A glycine, flanked by two leucines where a helix gives way to a loop, marked the site on the target, a PTS sugar transporter subunit IIB from Lactobacillales. The binder was a nanobody. All structures and binding outcomes described here were computed, and none was tested by experiment.

Target sequence: MIKIRLICAMGMSTSMVVQKMREAADQLGLKADIAAQSETAFEEQGETVDLLLLGPQIGHLLAPLQERYRDAGFPIAVIDLMDYGMLNGEKILKDGLALIEEAK

Starting nanobody sequence: QVQLVESGGGLVQAGGSLRLSCGASGTISRIILMGWYRQASGKQRELVASIFLDDSAIYADSVKGRFTISRDNAKNTVYLQMNSLKPEDTAVYYCKALRYRRKDVNDYWGQGTQVTVSS

The predicted pose of the binder on its target:
């Protein structure tokens, strides 16, 4: 089970991106737990994940989060603005899988 | 890069069994999973089953309890044991590998093998 969390500015776009990523995972035959959370909820859960993705609107959080979680062993990345806007869940997911593999 | 070769398809009576094989060759490092898809005439290709390196597997609801995916650790081969076959299982069955290379993840497909289940 691959666990991916998204921290995004709220709204319908976030829910639609998660839905498209879940649909892509199903079509790829990939067992994945994909969900969006607020930054605060992510920190409070203390949850280990395989990948943390940031919405393009909060890309300024990348460096602080990379520093905060530098010893946690999972990659953190900002979702490409075009992919996010186009709801390209498959590309977002495949790019995420590549980051997970690269971190190994 | 990755070459996938399916075998084992054919014609079988309803209630019968077939075993499909898919051998992977070429550059096979960093395969994330392998799986079987099928496409019936006039329909979209659908996932049948997938298997990860740790042998965990996922099945479509329509084949649970009837089909079993497995792999041979020593060979880069996956199998699909298809039991209690129904006419609805008639389709071209494709093997797929999902592989990481150079910051990308790509699909690789076999040529397909026909499975026909007669009443």
């Amino acid at each position: 089970m691959i666990k991916i969390r998204l921290i995004c500015a709220m709204g319908m776009s976030t829910s639609m991106v998660v839905q498209k990523m879940r649909e892509a995972a199903d079509q790829l035959g990939l067992k994945a737990d994909i969900a969006a959370q607020s930054e605060t909820a992510f920190e409070e859960q203390g949850e280990t994940v395989d990948l943390l993705l940031l919405g393009p609107q909060i890309g300024h959080l990348l460096a602080p989060l990379q520093e905060r979680y530098r010893d946690a062993g999972f990659p953190i990345a900002v979702i490409d603005l075009m992919d996010y806007g186009m709801l390209n869940g498959e590309k977002i997911l495949k790019d995420g899988l590549a980051l997970i593999e690269e971190a190994k | 890069q990755v070459q996938l070769v399916e075998s084992g398809g054919g014609l079988v009576q309803a209630g019968g069994s077939l075993r499909l094989s898919c051998g992977a060759s070429g550059t096979i490092s960093r395969i994330i999973l392998m799986g079987w898809y099928r496409q019936a005439s006039g329909k979209q290709r659908e996932l049948v089953a997938s298997i990860f390196l740790d042998d965990s597997a996922i099945y479509a609801d329509s084949v649970k309890g009837r089909f079993t995916i497995s792999r041979d650790n020593a060979k880069n081969t996956v199998y699909l044991q298809m039991n209690s076959l129904k006419p609805e299982d008639t389709a071209v069955y494709y093997c797929k590998a999902l592989r990481y290379r150079r910051k990308d993840v790509n699909d690789y497909w076999g040529q397909g093998t026909q499975v026909t289940v007669s009443s």

Residues are numbered sequentially along each chain, not by an antibody scheme. In the starting model, that glycine, Gly29, lay against the binder's Leu47 and Ser50, and Ser50 hydrogen-bonded to its backbone. Binder Tyr37 and Lys96 bonded to the target backbone just before it, while Leu33, Phe52 and Ile58 covered the target's Leu30 and Lys31. The binder's CDR3, with Ile32 of CDR1, met the target's C-terminal helix between Lys94 and Glu102. Each round altered the template, meaning the best design so far, and was compared with it.

In round 1, Ser50His/Lys96Phe/Val105Asp was predicted to bind far more weakly, and no reliable pose emerged. Ser50 in CDR2 and Lys96 in CDR3 had bonded to the backbone of target Gly29 and Leu28, and Val105 in CDR3 had rested on target Leu97 and Ala98. Rings in place of two hydrogen-bond donors, or a charge on a nonpolar patch, could each have been responsible.

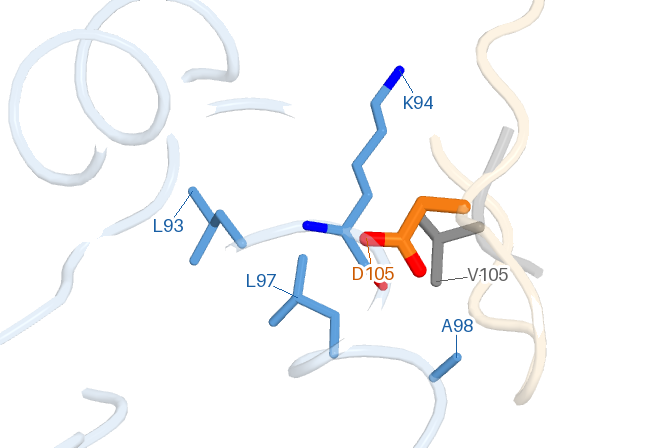
Val105Asp overlaid on the template's pose near target Leu93, Lys94, Leu97 and Ala98, with the old side chain gray, the new one orange and target residues blue. In every panel, a dashed line is a polar contact in that particular model; the discussion ignores those that don't recur across predictions.

Round 2 tested Ser56Asp, which came out ahead in the prediction. This CDR2 serine had made no consistent contact, whereas the aspartate lay against target Lys31. A carboxylate near a lysine was probably favorable, although no salt bridge was seen. Asp56 entered the template.

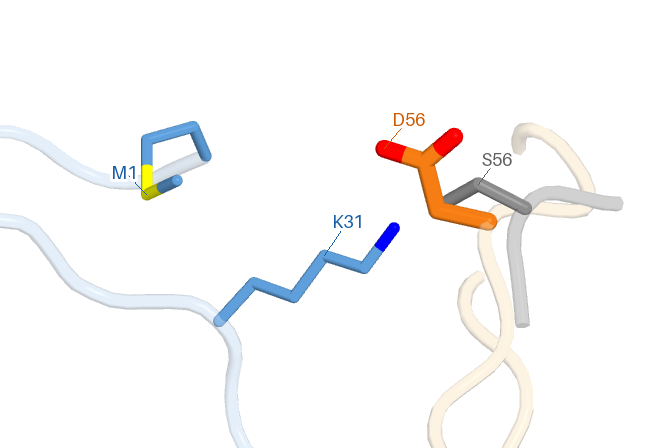
Ser56Asp beside target Met1 and Lys31.

Ile32Arg/Phe52Met/Tyr100Phe, in round 3, was expected to be a weaker binder. Arg32 replaced packing against target Glu101 with a salt bridge, but also approached the like-charged Lys104. Met52 in CDR2 kept target Leu30 and lost Lys31, and Phe100 in CDR3 shifted from Ala98, Glu101 and Glu102 to Leu97 and Glu101. Binder Leu33 also left target Leu30. The new salt bridge apparently did not offset the rest.

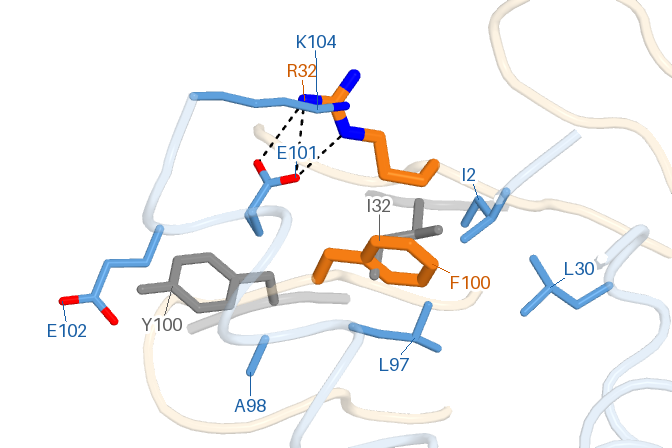
Tyr100Phe and Ile32Arg among target Leu97, Ala98, Glu101, Glu102 and Lys104.

Round 4 introduced Ile32Lys/Ser50Gln/Lys96Ile and came out behind in the prediction. The nanobody docked differently, with Lys32 on target Met16, Gln50 bonded to the backbone of Gly85, and Ile96 on Met86. As in round 1, replacing both Ser50 and Lys96 coincided with loss of the original pose, suggesting that their backbone bonds helped to fix it.

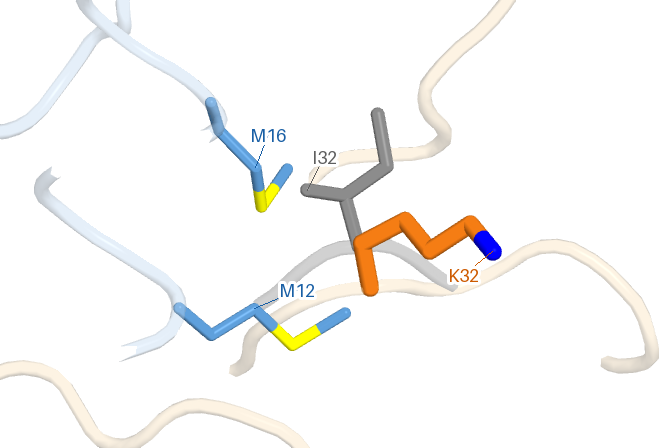
Ile32Lys near target Met12 and Met16, with the earlier binder overlaid on the new pose.

With Leu33Phe/Asp56Glu in round 5, predicted binding was much weaker and the complex could not be placed with confidence. Leu33 in CDR1 had sat on target Leu30, and Asp56 on Lys31. Both changes kept the chemical character but added size, so a tight fit along this loop was a plausible explanation.

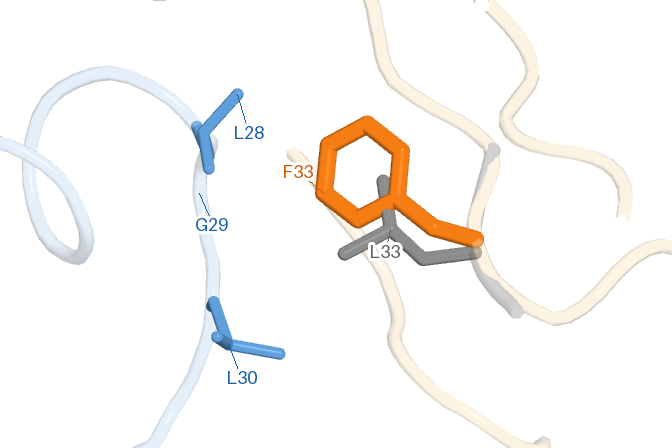
Leu33Phe overlaid on the template's pose at target Leu28, Gly29 and Leu30.

In round 6, Leu33Ala/Asp56Thr/Ala57Gln fell far behind in the prediction, again without a dependable pose. Alanine removed most of the side chain that had met target Leu30, and threonine removed the charge beside Lys31. Glutamine enlarged a CDR2 residue that had only grazed Lys31. Their separate effects were unresolved.

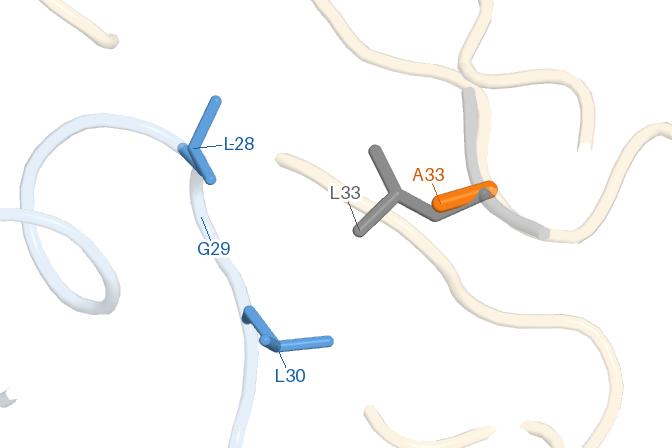
Leu33Ala overlaid on the template's pose at target Leu28, Gly29 and Leu30.

Ser50Gly/Asp56Tyr was expected to be a far weaker binder in round 7, and its placement was uncertain. Glycine lacked the hydroxyl that could bond to the backbone of target Gly29, and tyrosine put a large neutral ring where the aspartate had met Lys31. Smallness alone may therefore not have been enough at position 50, although the tyrosine could also explain the result.

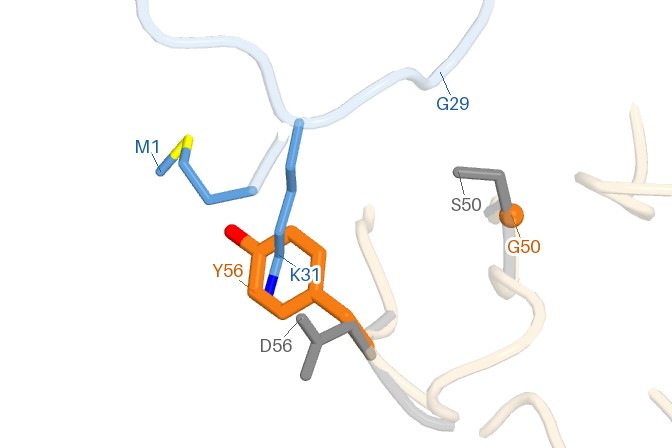
Asp56Tyr and Ser50Gly overlaid on the template's pose near target Met1, Gly29 and Lys31.

Round 8 combined Ile32Leu/Phe52Ser and was predicted to bind more tightly. Leu32 lay against target Glu101 as isoleucine had, while Ser52 gave up the ring's contacts with Leu30 and Lys31. Binder Arg30 traded a bond to the Glu101 backbone for packing on that residue. These contacts did not explain the gain, but the ring at position 52 was evidently dispensable. Both changes were carried forward.

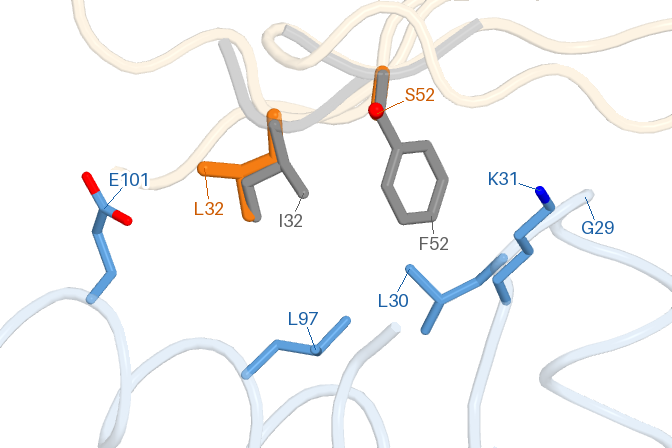
Phe52Ser and Ile32Leu with target Gly29, Leu30, Lys31, Leu97 and Glu101.

For Ile58Leu/Tyr100Ile/Asp104Gly, in round 9, the prediction was of much weaker binding. Ile58 in CDR2 had spanned target Gly29, Leu30 and Lys31, but leucine reached only Lys31. Ile100 lost Glu102, and Gly104 in CDR3 removed a charge near target Asp95. Binder Arg30 also lost its salt bridge to Glu101, and Leu33 its hold on Leu30. Thinner contact with both loop and helix probably outweighed any relief of repulsion.

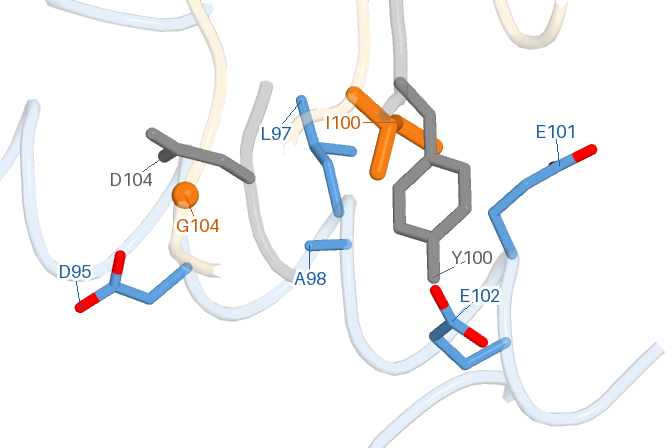
Tyr100Ile and Asp104Gly facing target Asp95, Leu97, Ala98, Glu101 and Glu102.

Round 10 tested Leu33Ser/Asp107Pro, which came out far behind in the prediction. Ser33 only brushed the target loop where leucine had packed on Leu30. Pro107 in CDR3 lost the aspartate's salt bridge to target Lys94, along with its unfavorable proximity to Glu90. Tyr37, in the binder framework, lost its bond to the Leu28 backbone. Contacts gained elsewhere, including Asp56 with the backbone of target Met1, seemingly did not compensate.

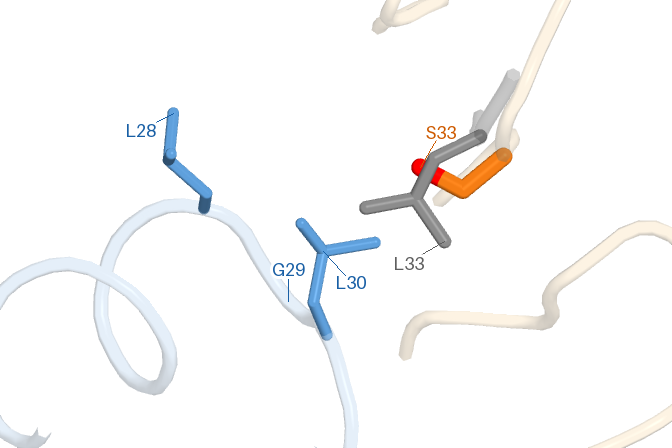
Leu33Ser at target Leu28, Gly29 and Leu30.

Asp104Gly alone, in round 11, left predicted binding about the same. The charge near target Asp95 disappeared, and the glycine merely skimmed Ala98. Binder Tyr100 gained a hydrogen bond to target Glu102 as Lys103 lost contact with it. The repulsion thus seemed to cost little, and this change was unlikely to explain round 9 by itself. The template kept Asp104.

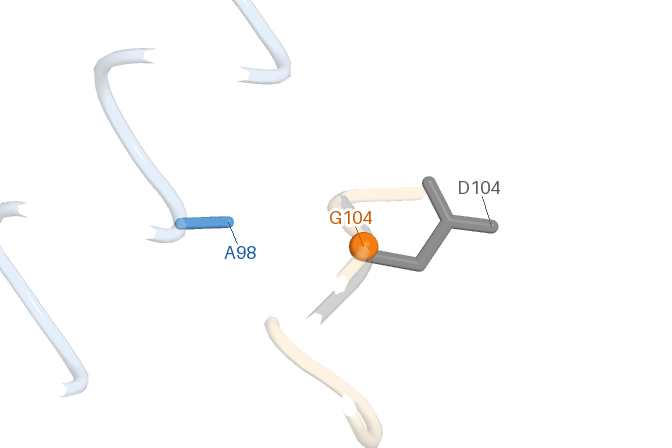
Asp104Gly near target Ala98.

In round 12, Ala57Ile/Ile58Val was expected to be a stronger binder. Ile57, like alanine, made only marginal contact with target Lys31. Val58 kept Gly29 and Lys31 while releasing Leu30, and the neighboring Asp56 gained a bond to the backbone of target Met1. Both new residues were beta-branched, which favors an extended backbone and may have steadied this part of CDR2. The pair joined the template.

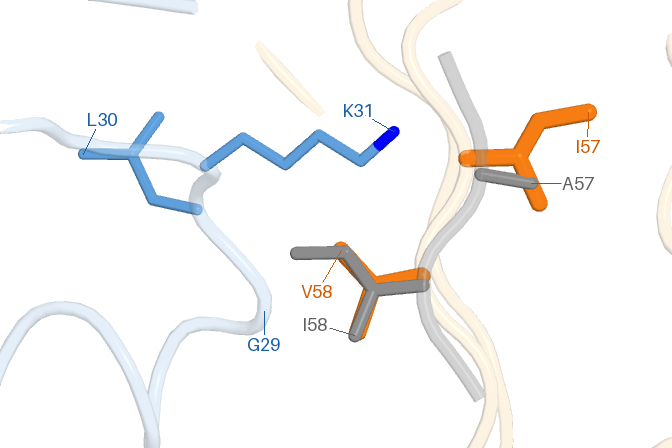
Ile58Val and Ala57Ile along target Gly29, Leu30 and Lys31.

Arg99Ile/Tyr100Phe/Asp104Arg came out ahead in the prediction for round 13. Position 99 in CDR3 made no lasting contact before or after. Phe100 kept the tyrosine's contacts with target Ala98, Glu101 and Glu102, and Arg104 removed the like-charge pairing with Asp95 while scarcely reaching Ala98. Binder Lys103 gained a salt bridge to Glu102. Moving positive charge toward this acidic helix may have helped, but no change was isolated, and Phe100 had also featured in round 3. All three were retained.

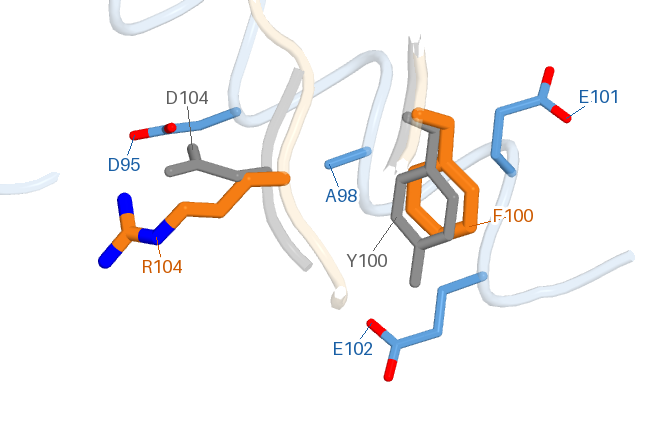
Tyr100Phe and Asp104Arg facing target Asp95, Ala98, Glu101 and Glu102.

Round 14, Leu33Phe/Phe100Tyr, was predicted to bind far more weakly. Leu33 now bridged target Leu28 and Leu30, whereas phenylalanine met only Leu28, and binder Ser50 no longer packed on Gly29. Tyr100 touched the same helix residues as Phe100. Suspicion therefore fell mainly on the ring at position 33, which may have propped the binder away from the loop.

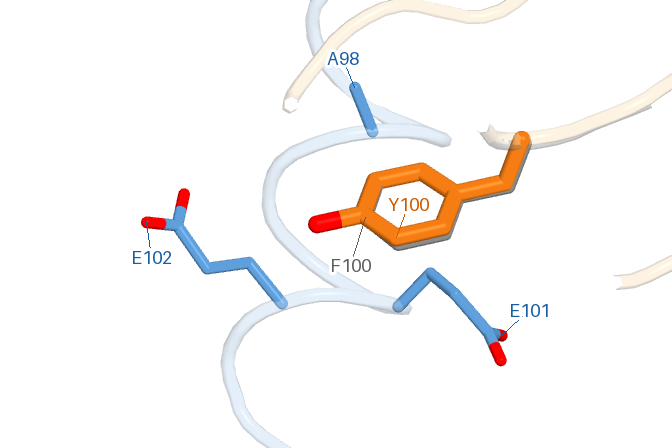
Phe100Tyr against target Ala98, Glu101 and Glu102.

Lys96Trp/Phe100Met/Asp107Tyr, in round 15, was expected to be a much weaker binder. Trp96 packed on target Leu28, which the lysine by then hardly touched. Tyr107 also met Leu28 and hydrogen-bonded to Glu90, but surrendered the Lys94 salt bridge, and Met100 lost Ala98. The bond from binder Tyr37 to the Leu28 backbone disappeared, as did the salt bridge from Lys103 to Glu102. Added aromatic bulk appeared to displace more useful polar contacts.

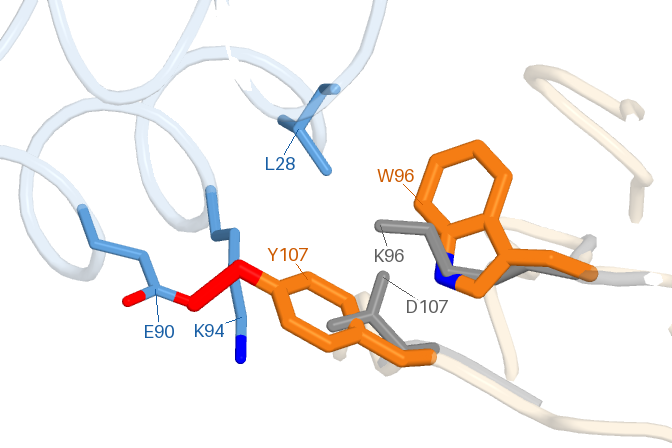
Asp107Tyr and Lys96Trp around target Leu28, Glu90 and Lys94.

In round 16, Leu33Phe/Val105Leu/Asp107Glu finished far behind in the prediction. Leu105 kept the valine's contacts with target Lys94, Leu97 and Ala98, and Glu107 kept the Lys94 salt bridge. Phe33 held Leu30 but lost Leu28, while Tyr37 lost its Leu28 backbone bond and Ser50 its packing on Gly29. The losses clustered at the loop, again pointing to Phe33, although the two larger CDR3 residues may have contributed.

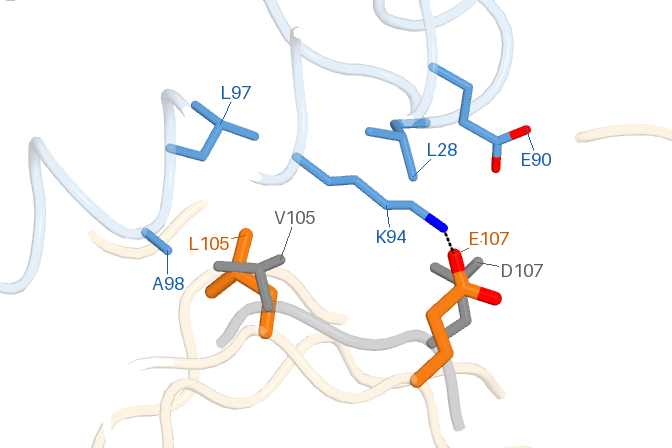
Val105Leu and Asp107Glu with target Leu28, Glu90, Lys94, Leu97 and Ala98.

Round 17 brought Ile28Gly/Asp54Ser/Arg104Glu, which came out roughly level in the prediction. Binder positions 28 in CDR1 and 54 in CDR2 had no stable target contact in either form, and Glu104 grazed target Ala98 as arginine had. The salt bridge from binder Lys103 to Glu102 was lost at no evident cost, which argued against that bridge or the Arg104 charge as the main cause of the gain in round 13. The template was unchanged.

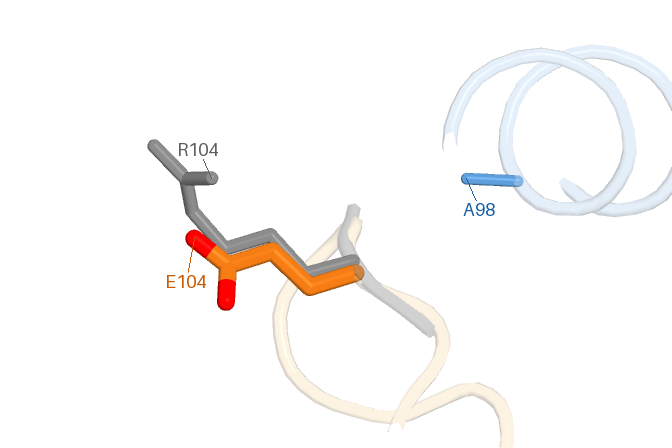
Arg104Glu near target Ala98.

Ser50Ile/Leu98Phe was predicted to bind far more weakly in round 18, with no trustworthy pose. Isoleucine removed the hydroxyl and added bulk against target Gly29. Phenylalanine enlarged a CDR3 residue that had packed on target Leu28. Either change could have crowded the loop.

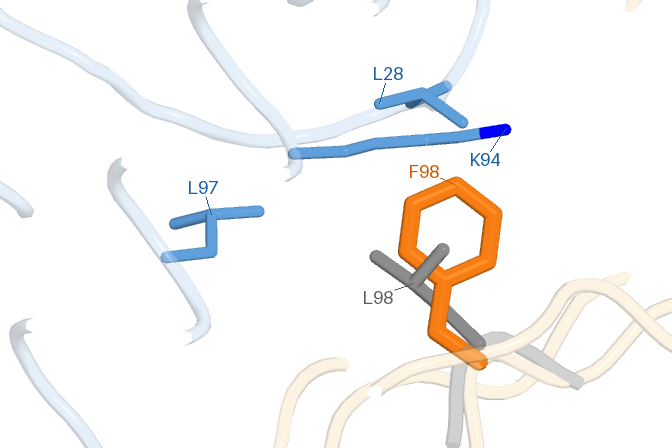
Leu98Phe overlaid on the template's pose near target Leu28, Lys94 and Leu97.

The best design was the template from round 13, carrying Ile32Leu/Phe52Ser/Ser56Asp/Ala57Ile/Ile58Val/Arg99Ile/Tyr100Phe/Asp104Arg. It was predicted to bind far more tightly than the starting nanobody, and its interface was modelled with confidence.

Final nanobody sequence: QVQLVESGGGLVQAGGSLRLSCGASGTISRILLMGWYRQASGKQRELVASISLDDDIVYADSVKGRFTISRDNAKNTVYLQMNSLKPEDTAVYYCKALIFRRKRVNDYWGQGTQVTVSS

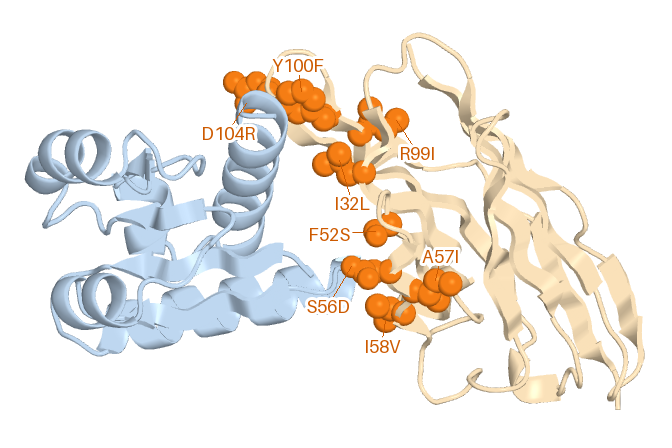
The whole final complex, with the target pale blue, the binder pale orange and the side chains that differ from the start as orange spheres.

Overall, the predictions favored a close fit around the target loop from Leu28 to Lys31. Binder Tyr37 and the small, hydroxyl-bearing Ser50 bonded to the exposed backbone, Leu47 covered Gly29, and the mid-sized aliphatic Leu33 and Leu98 met the flanking leucines. Beside Lys31 and Met1, the favored CDR2 had a short acid at 56, beta-branched residues at 57 and 58 and a serine at 52, with Ile57 making a backbone hydrogen bond to Lys31. On the target helix, the predictions favored nonpolar Leu32 and Val105 and an aromatic ring at 100 over Leu97, Ala98, Glu101 and Glu102, with salt bridges from binder Arg30 to Glu101 and Asp107 to Lys94. Position 104 tolerated either charge or none. They disfavored resizing Leu33, replacing Ser50, Asp56 or Asp107, and placing rings at 96 or 98 against target Leu28, although each of these was tested only alongside other changes.